# Mutating a minibinder against an Oreochromis immunoglobulin domain-containing protein

The target was an immunoglobulin domain-containing protein from Oreochromis.

Target sequence, possibly a single domain of the protein: MVNLTVTGGSVILQSPVLPVMEGDDVTLLCKTKTTPSNLPAAFYKDGSLIRKQPTGHMTIQHVSRSDEGLYKCDISGHGESPSSWITVTEKPTTTASPTTTALFTFTSLSTTTAPTPGCPP

Starting binder sequence: SEELIERIERMLRERPPGEESFEEYMAALEALFAYSPRVAELRERMIRRVRKNPKMARDVIMALIRMLRNQ

Co-folded model of the target and the binder:
């Protein structure tokens, strides 16, 4: 039998690996390797404390571009997690004016077979 | 190369926080962004934040290394 001494104090921040779409929810979980129950945790963004959670997890609802950044967490008596980067992507939206685009789209869609006004082919 | 990542990681491990110059941190970041196109799109956003808070540069570098190694 291998006698392995558990180094209590390894803190893990579970965060999204993939980019998060703006408007989605993100849940961060701060835990230790030695204690499966949720312990009170402090969450940091870009070096600044943003929240203390007695349950050890924090949900950001309807994330915005401003929620992107570097996160870490800390459990008192156990230390800090490594930092993790969370990417937030903006929802794809058209930047063109609908009025201008609609005008040109109407003209372009009728290019090859457009009849003269009032006289269909 | 993988040797570049290992070199940067060793530099960070062997030096206490705050002894490296900001220029060394920025050079490491640029090297990592040049190493892999997968993270290159994050370059401007990450560098902008590091410029506003230089103290986070070391943590950003370590996070980038982990992202590159977890692929």
């Amino acid at each position: 039998m291998v006698n392995l001494t558990v180094t209590g104090g390894s803190v893990i921040l579970q965060s999204p690996v993939l980019p998060v779409m703006e408007g989605d929810d993100v849940t961060l979980l701060c835990k230790t390797k030695t204690t499966p129950s949720n312990l009170p945790a402090a969450f940091y963004k870009d070096g600044s404390l943003i929240r203390k959670q007695p349950t050890g997890h924090m949900t950001i609802q309807h994330v915005s571009r401003s929620d992107e950044g570097l996160y870490k967490c800390d459990i008192s008596g156990h230390g800090e997690s490594p930092s993790s980067w969370i990417t937030v992507t903006e929802k794809p939206t058209t930047t063109a004016s609908p009025t201008t685009t609609a005008l040109f789209t109407f003209t372009s869609l009728s290019t090859t077979t457009a009849p003269t006004p009032g006289c269909p082919p | 190369s993988e040797e570049l990542i290992e070199r940067i990681e060793r530099m960070l491990r062997e030096r206490p926080p705050g002894e490296e110059s900001f220029e060394e941190y920025m050079a490491a970041l640029e090297a990592l962004f040049a190493y892999s196109p997968r993270v290159a799109e994050l370059r401007e956003r990450m560098i902008r934040r590091v410029r506003k808070n230089p103290k986070m540069a070391r943590d950003v570098i370590m996070a980038l290394i982990r992202m590159l190694r977890n692929q």

All structures and effects on binding described here are computed predictions, and none has been checked by experiment.

## Round 1: M46→Q

Changing M46 in helix 3 of the binder to glutamine gave a design that ranked far lower than the starting sequence. The methionine had rested against target W85, and with glutamine there the binder could no longer be placed reliably on the target.

The two side chains are similar in length, but glutamine ends in an amide that needs water or hydrogen-bonding partners. The likely problem was putting that polar group where a hydrophobic one had covered the indole ring. The starting design remained the parent sequence.

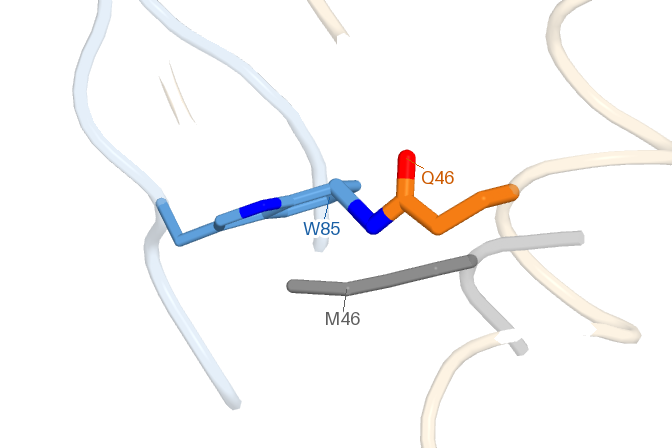
M46→Q beside target W85, with the old side chain in gray, the new one in orange and the target residue in blue. These views use one predicted model apiece and draw its polar contacts as dashes; only those that persist from model to model count as bonds in the text.

## Round 2: V60→M

The mutation V60→M, in helix 4, ranked higher than the parent sequence. Valine had only grazed target L70, whereas methionine lay against both L70 and W85. Its longer, flexible side chain probably covered hydrophobic surface that valine was too short to reach.

The polar contacts also rearranged. Binder D59 gained a salt bridge to target K72, while binder R49 settled against target D46 and gave up its salt bridge to E68. M60 was carried forward in the new parent sequence.

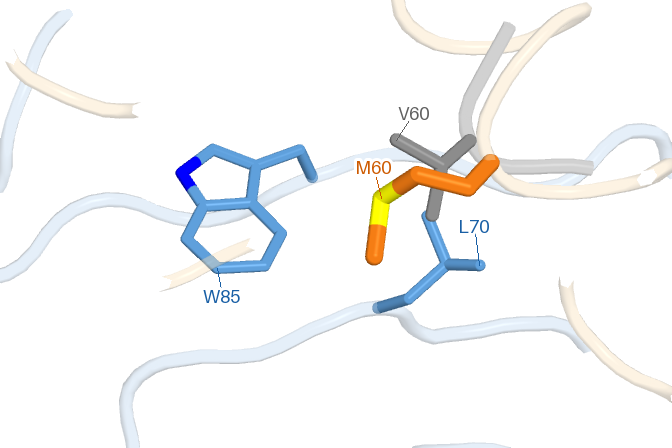
V60→M with target residues L70 and W85.

## Round 3: A63→I

With A63→I, one turn further along helix 4, the design ranked far lower. Alanine had made only glancing contact with target L70, S83 and W85. Isoleucine pressed against these residues and S84 as well, and binder D59 exchanged its salt bridge to target K72 for a hydrogen bond to S83.

The added contact did not translate into better predicted binding. My reading is that the helix passed close to the target here, leaving too little room for a bulky, β-branched side chain to sit comfortably. Alanine was kept.

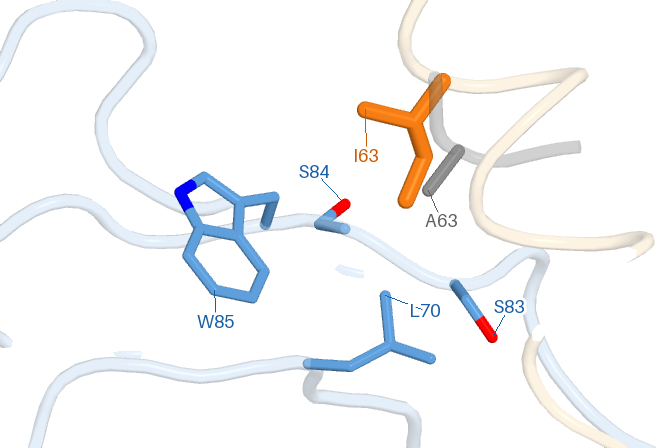
A63→I among target L70, S83, S84 and W85.

## Round 4: D59→Y

Tyrosine in place of D59, also in helix 4, ranked far below the parent sequence. The aspartate had paired with target K72 and leaned against S83, but the mutant had no dependable binding geometry from which to read new contacts.

A small carboxylate suits a site beside a lysine and a serine. Tyrosine removed the charge and added a large ring at the same time, so either change could have been responsible. D59 stayed.

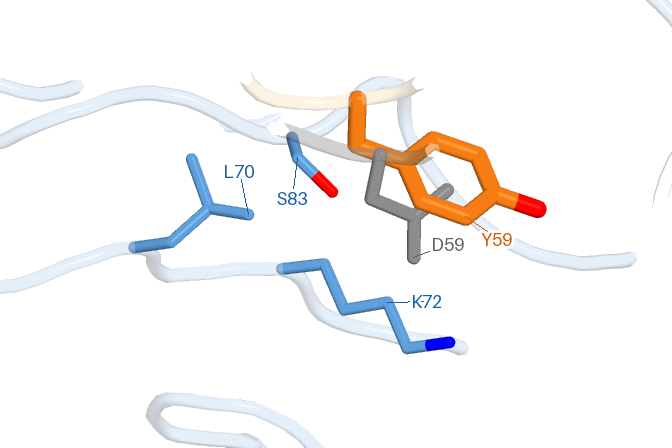
D59→Y near target L70, K72 and S83.

## Round 5: R66→F

R66→F, toward the end of helix 4, ranked about level with the parent sequence. Arginine had lain against target P82 and donated a hydrogen bond to the backbone of S83, while phenylalanine found no lasting contact with the target.

Since those interactions could be lost with so little effect, they probably contributed little to predicted binding. That is common for hydrogen bonds near the rim of an interface, where water competes for both partners. The mutation was not adopted.

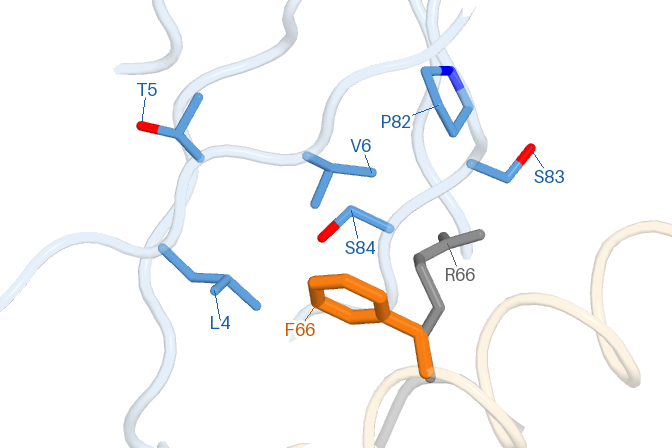
R66→F with target P82, S83 and S84, along with L4, T5 and V6.

## Round 6: M56→R

The design ranked far lower when M56 in helix 4 became arginine. Methionine had been in contact with target D46 and L70, and the mutant yielded no trustworthy arrangement of the complex.

An arginine near D46 might look like an opportunity for a salt bridge. However, it also put a large charged group beside the hydrophobic L70, with target K72 nearby, and the cost of accommodating that charge may have outweighed any attraction. The parent sequence retained M56.

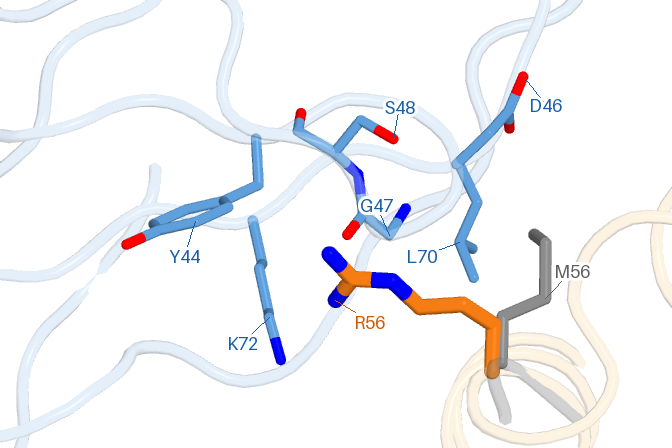
M56→R, with the variant laid onto the earlier design's pose, near target Y44, D46, G47, S48, L70 and K72.

## Round 7: E2→N

Replacing E2 in helix 1 with asparagine produced a design that ranked higher. Neither residue had a persistent contact with the target, and the one change at the interface was that binder R45 came to lie against target W85.

The contacts do not explain how this distant mutation helped. Removing a negative charge or altering the start of the helix could have acted indirectly, but that is conjecture. N2 joined M60 in the parent sequence.

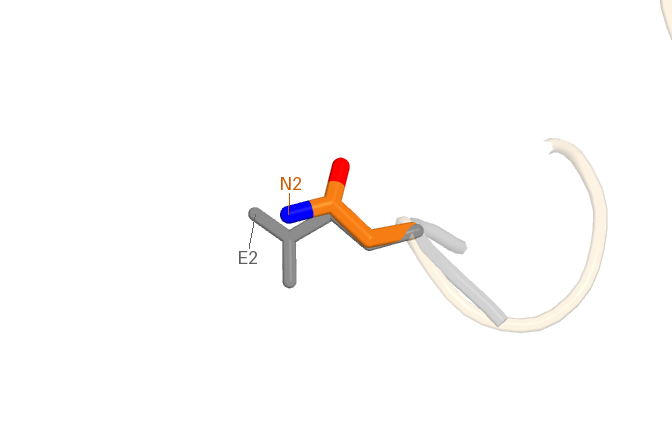
E2→N, with the old binder laid onto the new pose and no target residue close enough to be drawn.

## Round 8: R49→F

R49→F in helix 3 ranked lower than the updated parent sequence. Arginine had stretched across target D46, E68, G69 and W85, forming a salt bridge with D46 and a hydrogen bond to the backbone of E68. Phenylalanine touched D46, L70 and W85 but made neither polar interaction.

The binder also shifted. Its L42 met target T87, its R45 hydrogen-bonded to the backbone of target V88, and its R66 hydrogen-bonded to target S84. In exchange, binder R45 left target W85, binder N53 lost its hydrogen bond to the target D46 backbone, and binder D59 parted from target K72. A purely nonpolar ring was probably a poor neighbor for the D46 carboxylate, although the movement makes a single cause hard to assign. R49 was retained.

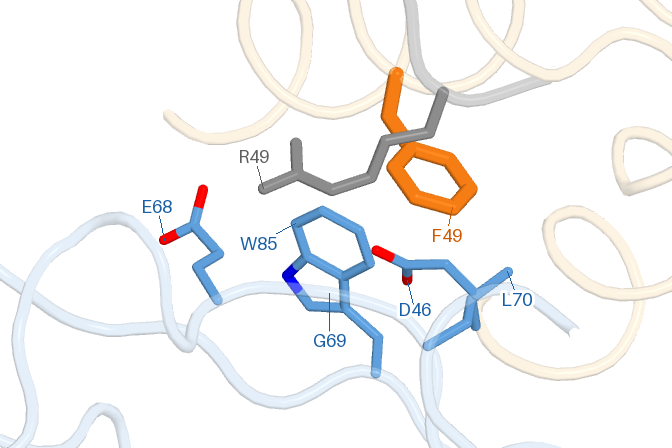
R49→F among target D46, E68, G69, L70 and W85.

## Round 9: M56→L

Leucine at binder position 56 left the ranking essentially unchanged. Like methionine, it sat against target D46 and L70. Elsewhere, binder A63 came into contact with target S84, and the salt bridge from binder D59 to target K72 disappeared.

Set beside the arginine result, this suggested that position 56 needed a hydrophobic side chain of moderate size, with some freedom in shape. It also showed that the bridge to K72 could go without an evident penalty. Methionine remained in the parent sequence.

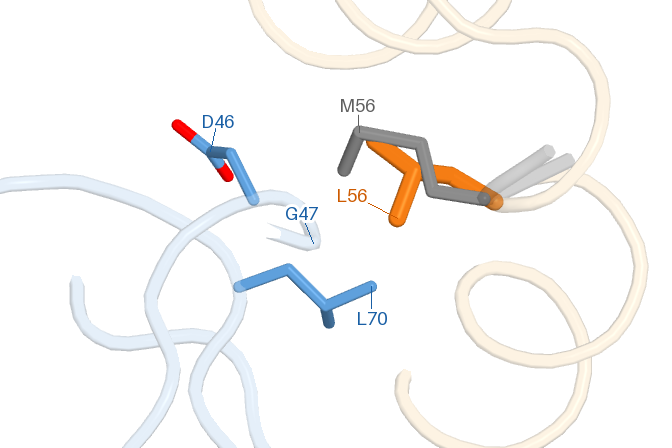
M56→L next to target D46, G47 and L70.

## Round 10: D59→H

The D59→H mutant ranked far lower than the parent sequence. Where aspartate had engaged target K72 and S83, histidine left the binder without a well-defined position on the target.

Both replacements tried at this position were larger rings lacking a negative charge, and they fared alike. Loss of the salt bridge alone seems an insufficient explanation, because M56→L had lost it too. The compact size of aspartate, its charge in a broader sense, or both may have mattered. D59 was again kept.

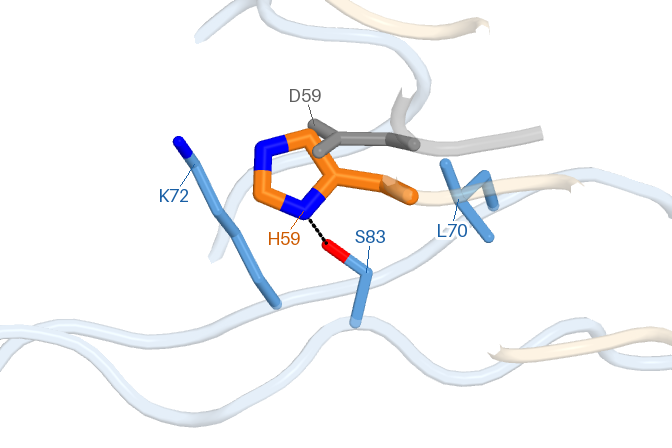
D59→H alongside target L70, K72 and S83.

## Round 11: M60→F

Exchanging M60 for phenylalanine gave a design that ranked on a par with the parent sequence. The ring contacted target L70 and W85, as methionine had. Binder M56 additionally reached target G47, and binder R49 drew away from target G69.

This site apparently accepted either a flexible chain or an aromatic ring, provided it was hydrophobic and spanned L70 and W85. With no clear gain from phenylalanine, M60 stayed.

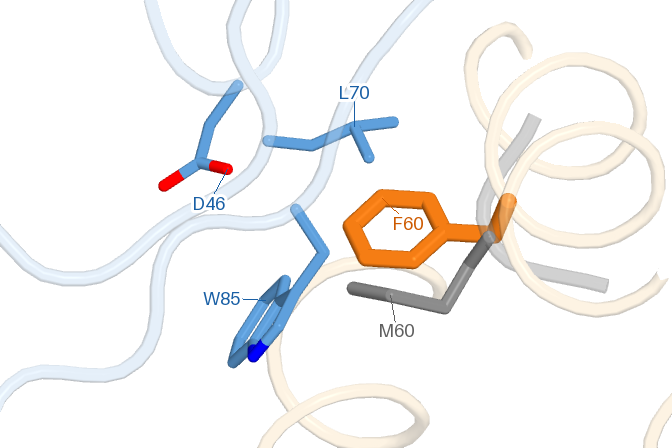
M60→F with target D46, L70 and W85.

## Round 12: M60→V

The reversion M60→V, made with N2 still in place, ranked lower. Valine lost the contact with target W85 and only brushed L70. Binder R45 also came away from W85, and binder R49 no longer nestled against target D46.

This repeated the comparison of round 2 in a different background and gave the same answer. Methionine and phenylalanine both reached across the hydrophobic patch while valine fell short, which points to reach as the useful property. The parent sequence kept M60.

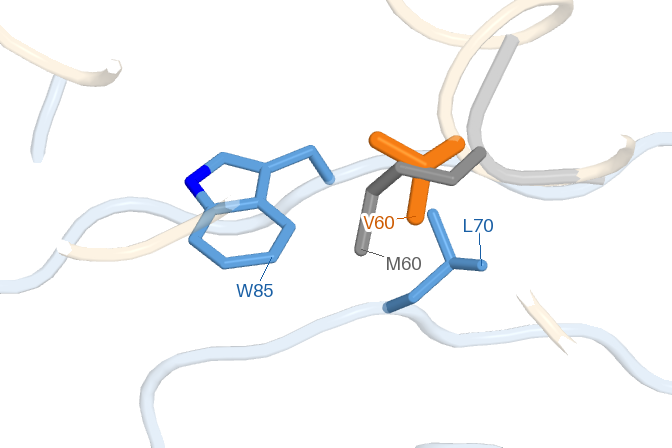
M60→V beside target L70 and W85.

## Round 13: R38→D

R38→D, in helix 3, made no appreciable difference to the ranking. Neither the arginine nor the aspartate held a consistent contact with the target.

A charge reversal is a severe test of a surface position, so this result suggested that the charge at 38 had little bearing on predicted binding. The mutation was not carried forward.

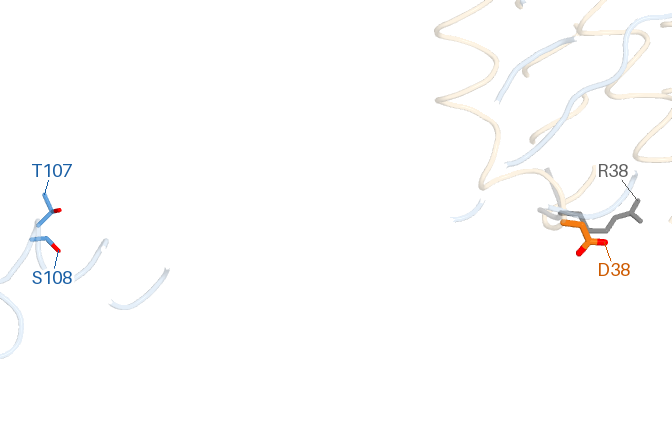
R38→D with target T107 and S108.

## Round 14: R49→H

With histidine replacing R49, the design ranked about the same as the parent sequence. Histidine preserved the contacts with target D46, G69 and W85 and formed a hydrogen bond to D46 in place of the salt bridge, though the interactions with E68 were gone. Binder R45 moved from target W85 to T87 and the backbone of V88, and binder R48 came near the like-charged target R65. As with phenylalanine, the links from binder N53 to target D46 and from binder D59 to target K72 were lost.

Because both mutants shared those losses, they probably did not account by themselves for the drop in round 8. A more plausible distinction is that arginine and histidine each offered D46 a polar partner while lying against W85, which phenylalanine could not do. Arginine stayed at 49.

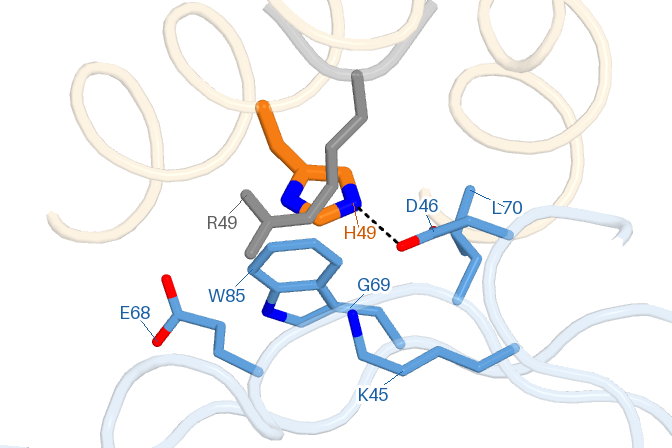
R49→H among target K45, D46, E68, G69, L70 and W85.

## Round 15: R38→V

Valine at binder position 38 ranked neither clearly higher nor lower than the parent sequence. Like the arginine it replaced, it formed no stable contact with the target.

Positive, negative and hydrophobic side chains had now all behaved similarly here, as one would expect of a position outside the interface. The parent sequence was left as it was.

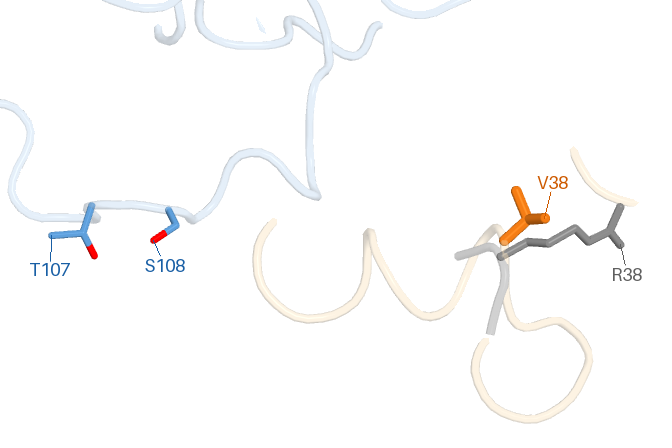
R38→V shown with target T107 and S108.

## Round 16: M46→E

Mutating M46 to glutamate sent the design far lower in the ranking. The methionine's contact with target W85 was lost, and the binder adopted a different placement, in which E46 touched target L18.

That contact is best read as a symptom of displacement. Burying a carboxylate against tryptophan is costly, and the acidic D46 and E68 at this target site may have added repulsion. Since neutral glutamine had also ranked far lower, the simplest inference is that position 46 needed a hydrophobic side chain. M46 was kept.

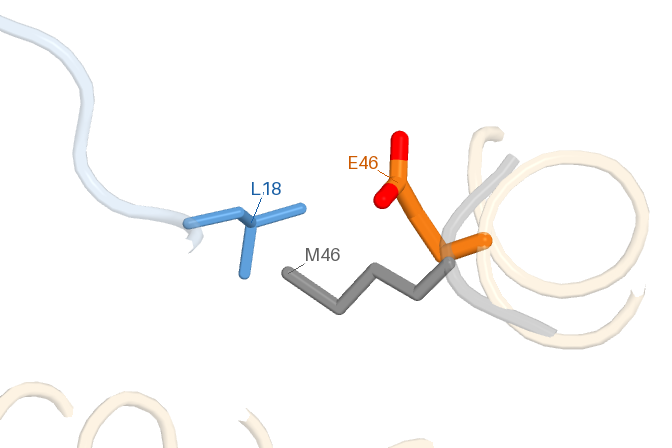
M46→E with target L18, the old binder laid onto the new pose.

## The design with E2→N and V60→M

The best design overall was the parent sequence established in round 7, carrying E2→N and V60→M. It ranked far higher than the starting sequence, and its interface was predicted with confidence.

Final binder sequence: SNELIERIERMLRERPPGEESFEEYMAALEALFAYSPRVAELRERMIRRVRKNPKMARDMIMALIRMLRNQ

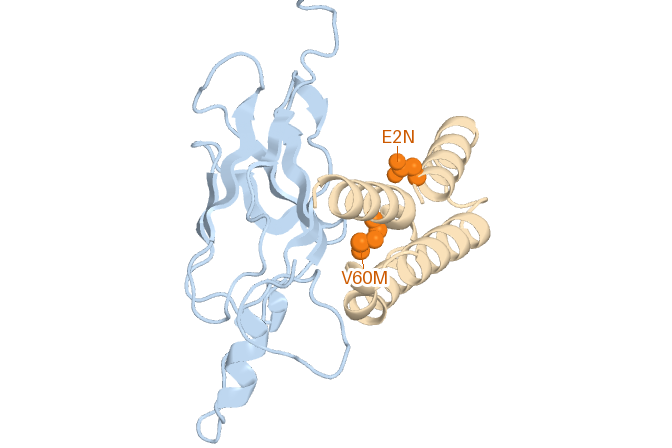
The whole final complex, with the target in pale blue, the binder in pale orange and the side chains from E2→N and V60→M as orange spheres.

## What the predictions favor for this target

The predictions favored a binder whose helices 3 and 4 covered target L70 and W85, a hydrophobic patch on the β-strands. Binder M46, M56, M60 and the unvaried M67 supplied that cover. Methionine was preferred over polar residues at 46, methionine or leucine served at 56, and position 60 needed the reach of methionine or phenylalanine. At 63, the small alanine was much preferred to isoleucine.

Around the patch, the favored design offered polar partners. Position 49 did best with a side chain able to bond to target D46, either arginine or histidine, and position 59 with aspartate, near target K72 and S83. Binder R45 paired with target E68 despite lying near target R65, and binder N53 bonded to the target D46 backbone, but neither was mutated. Binder positions 38 and 66 tolerated the changes tried, and asparagine was favored at 2 for reasons the contacts did not reveal.

The predictions argue against polar or charged residues at 46, arginine at 56, rings at 59, a wholly nonpolar ring at 49, a short side chain at 60 and branched bulk at 63.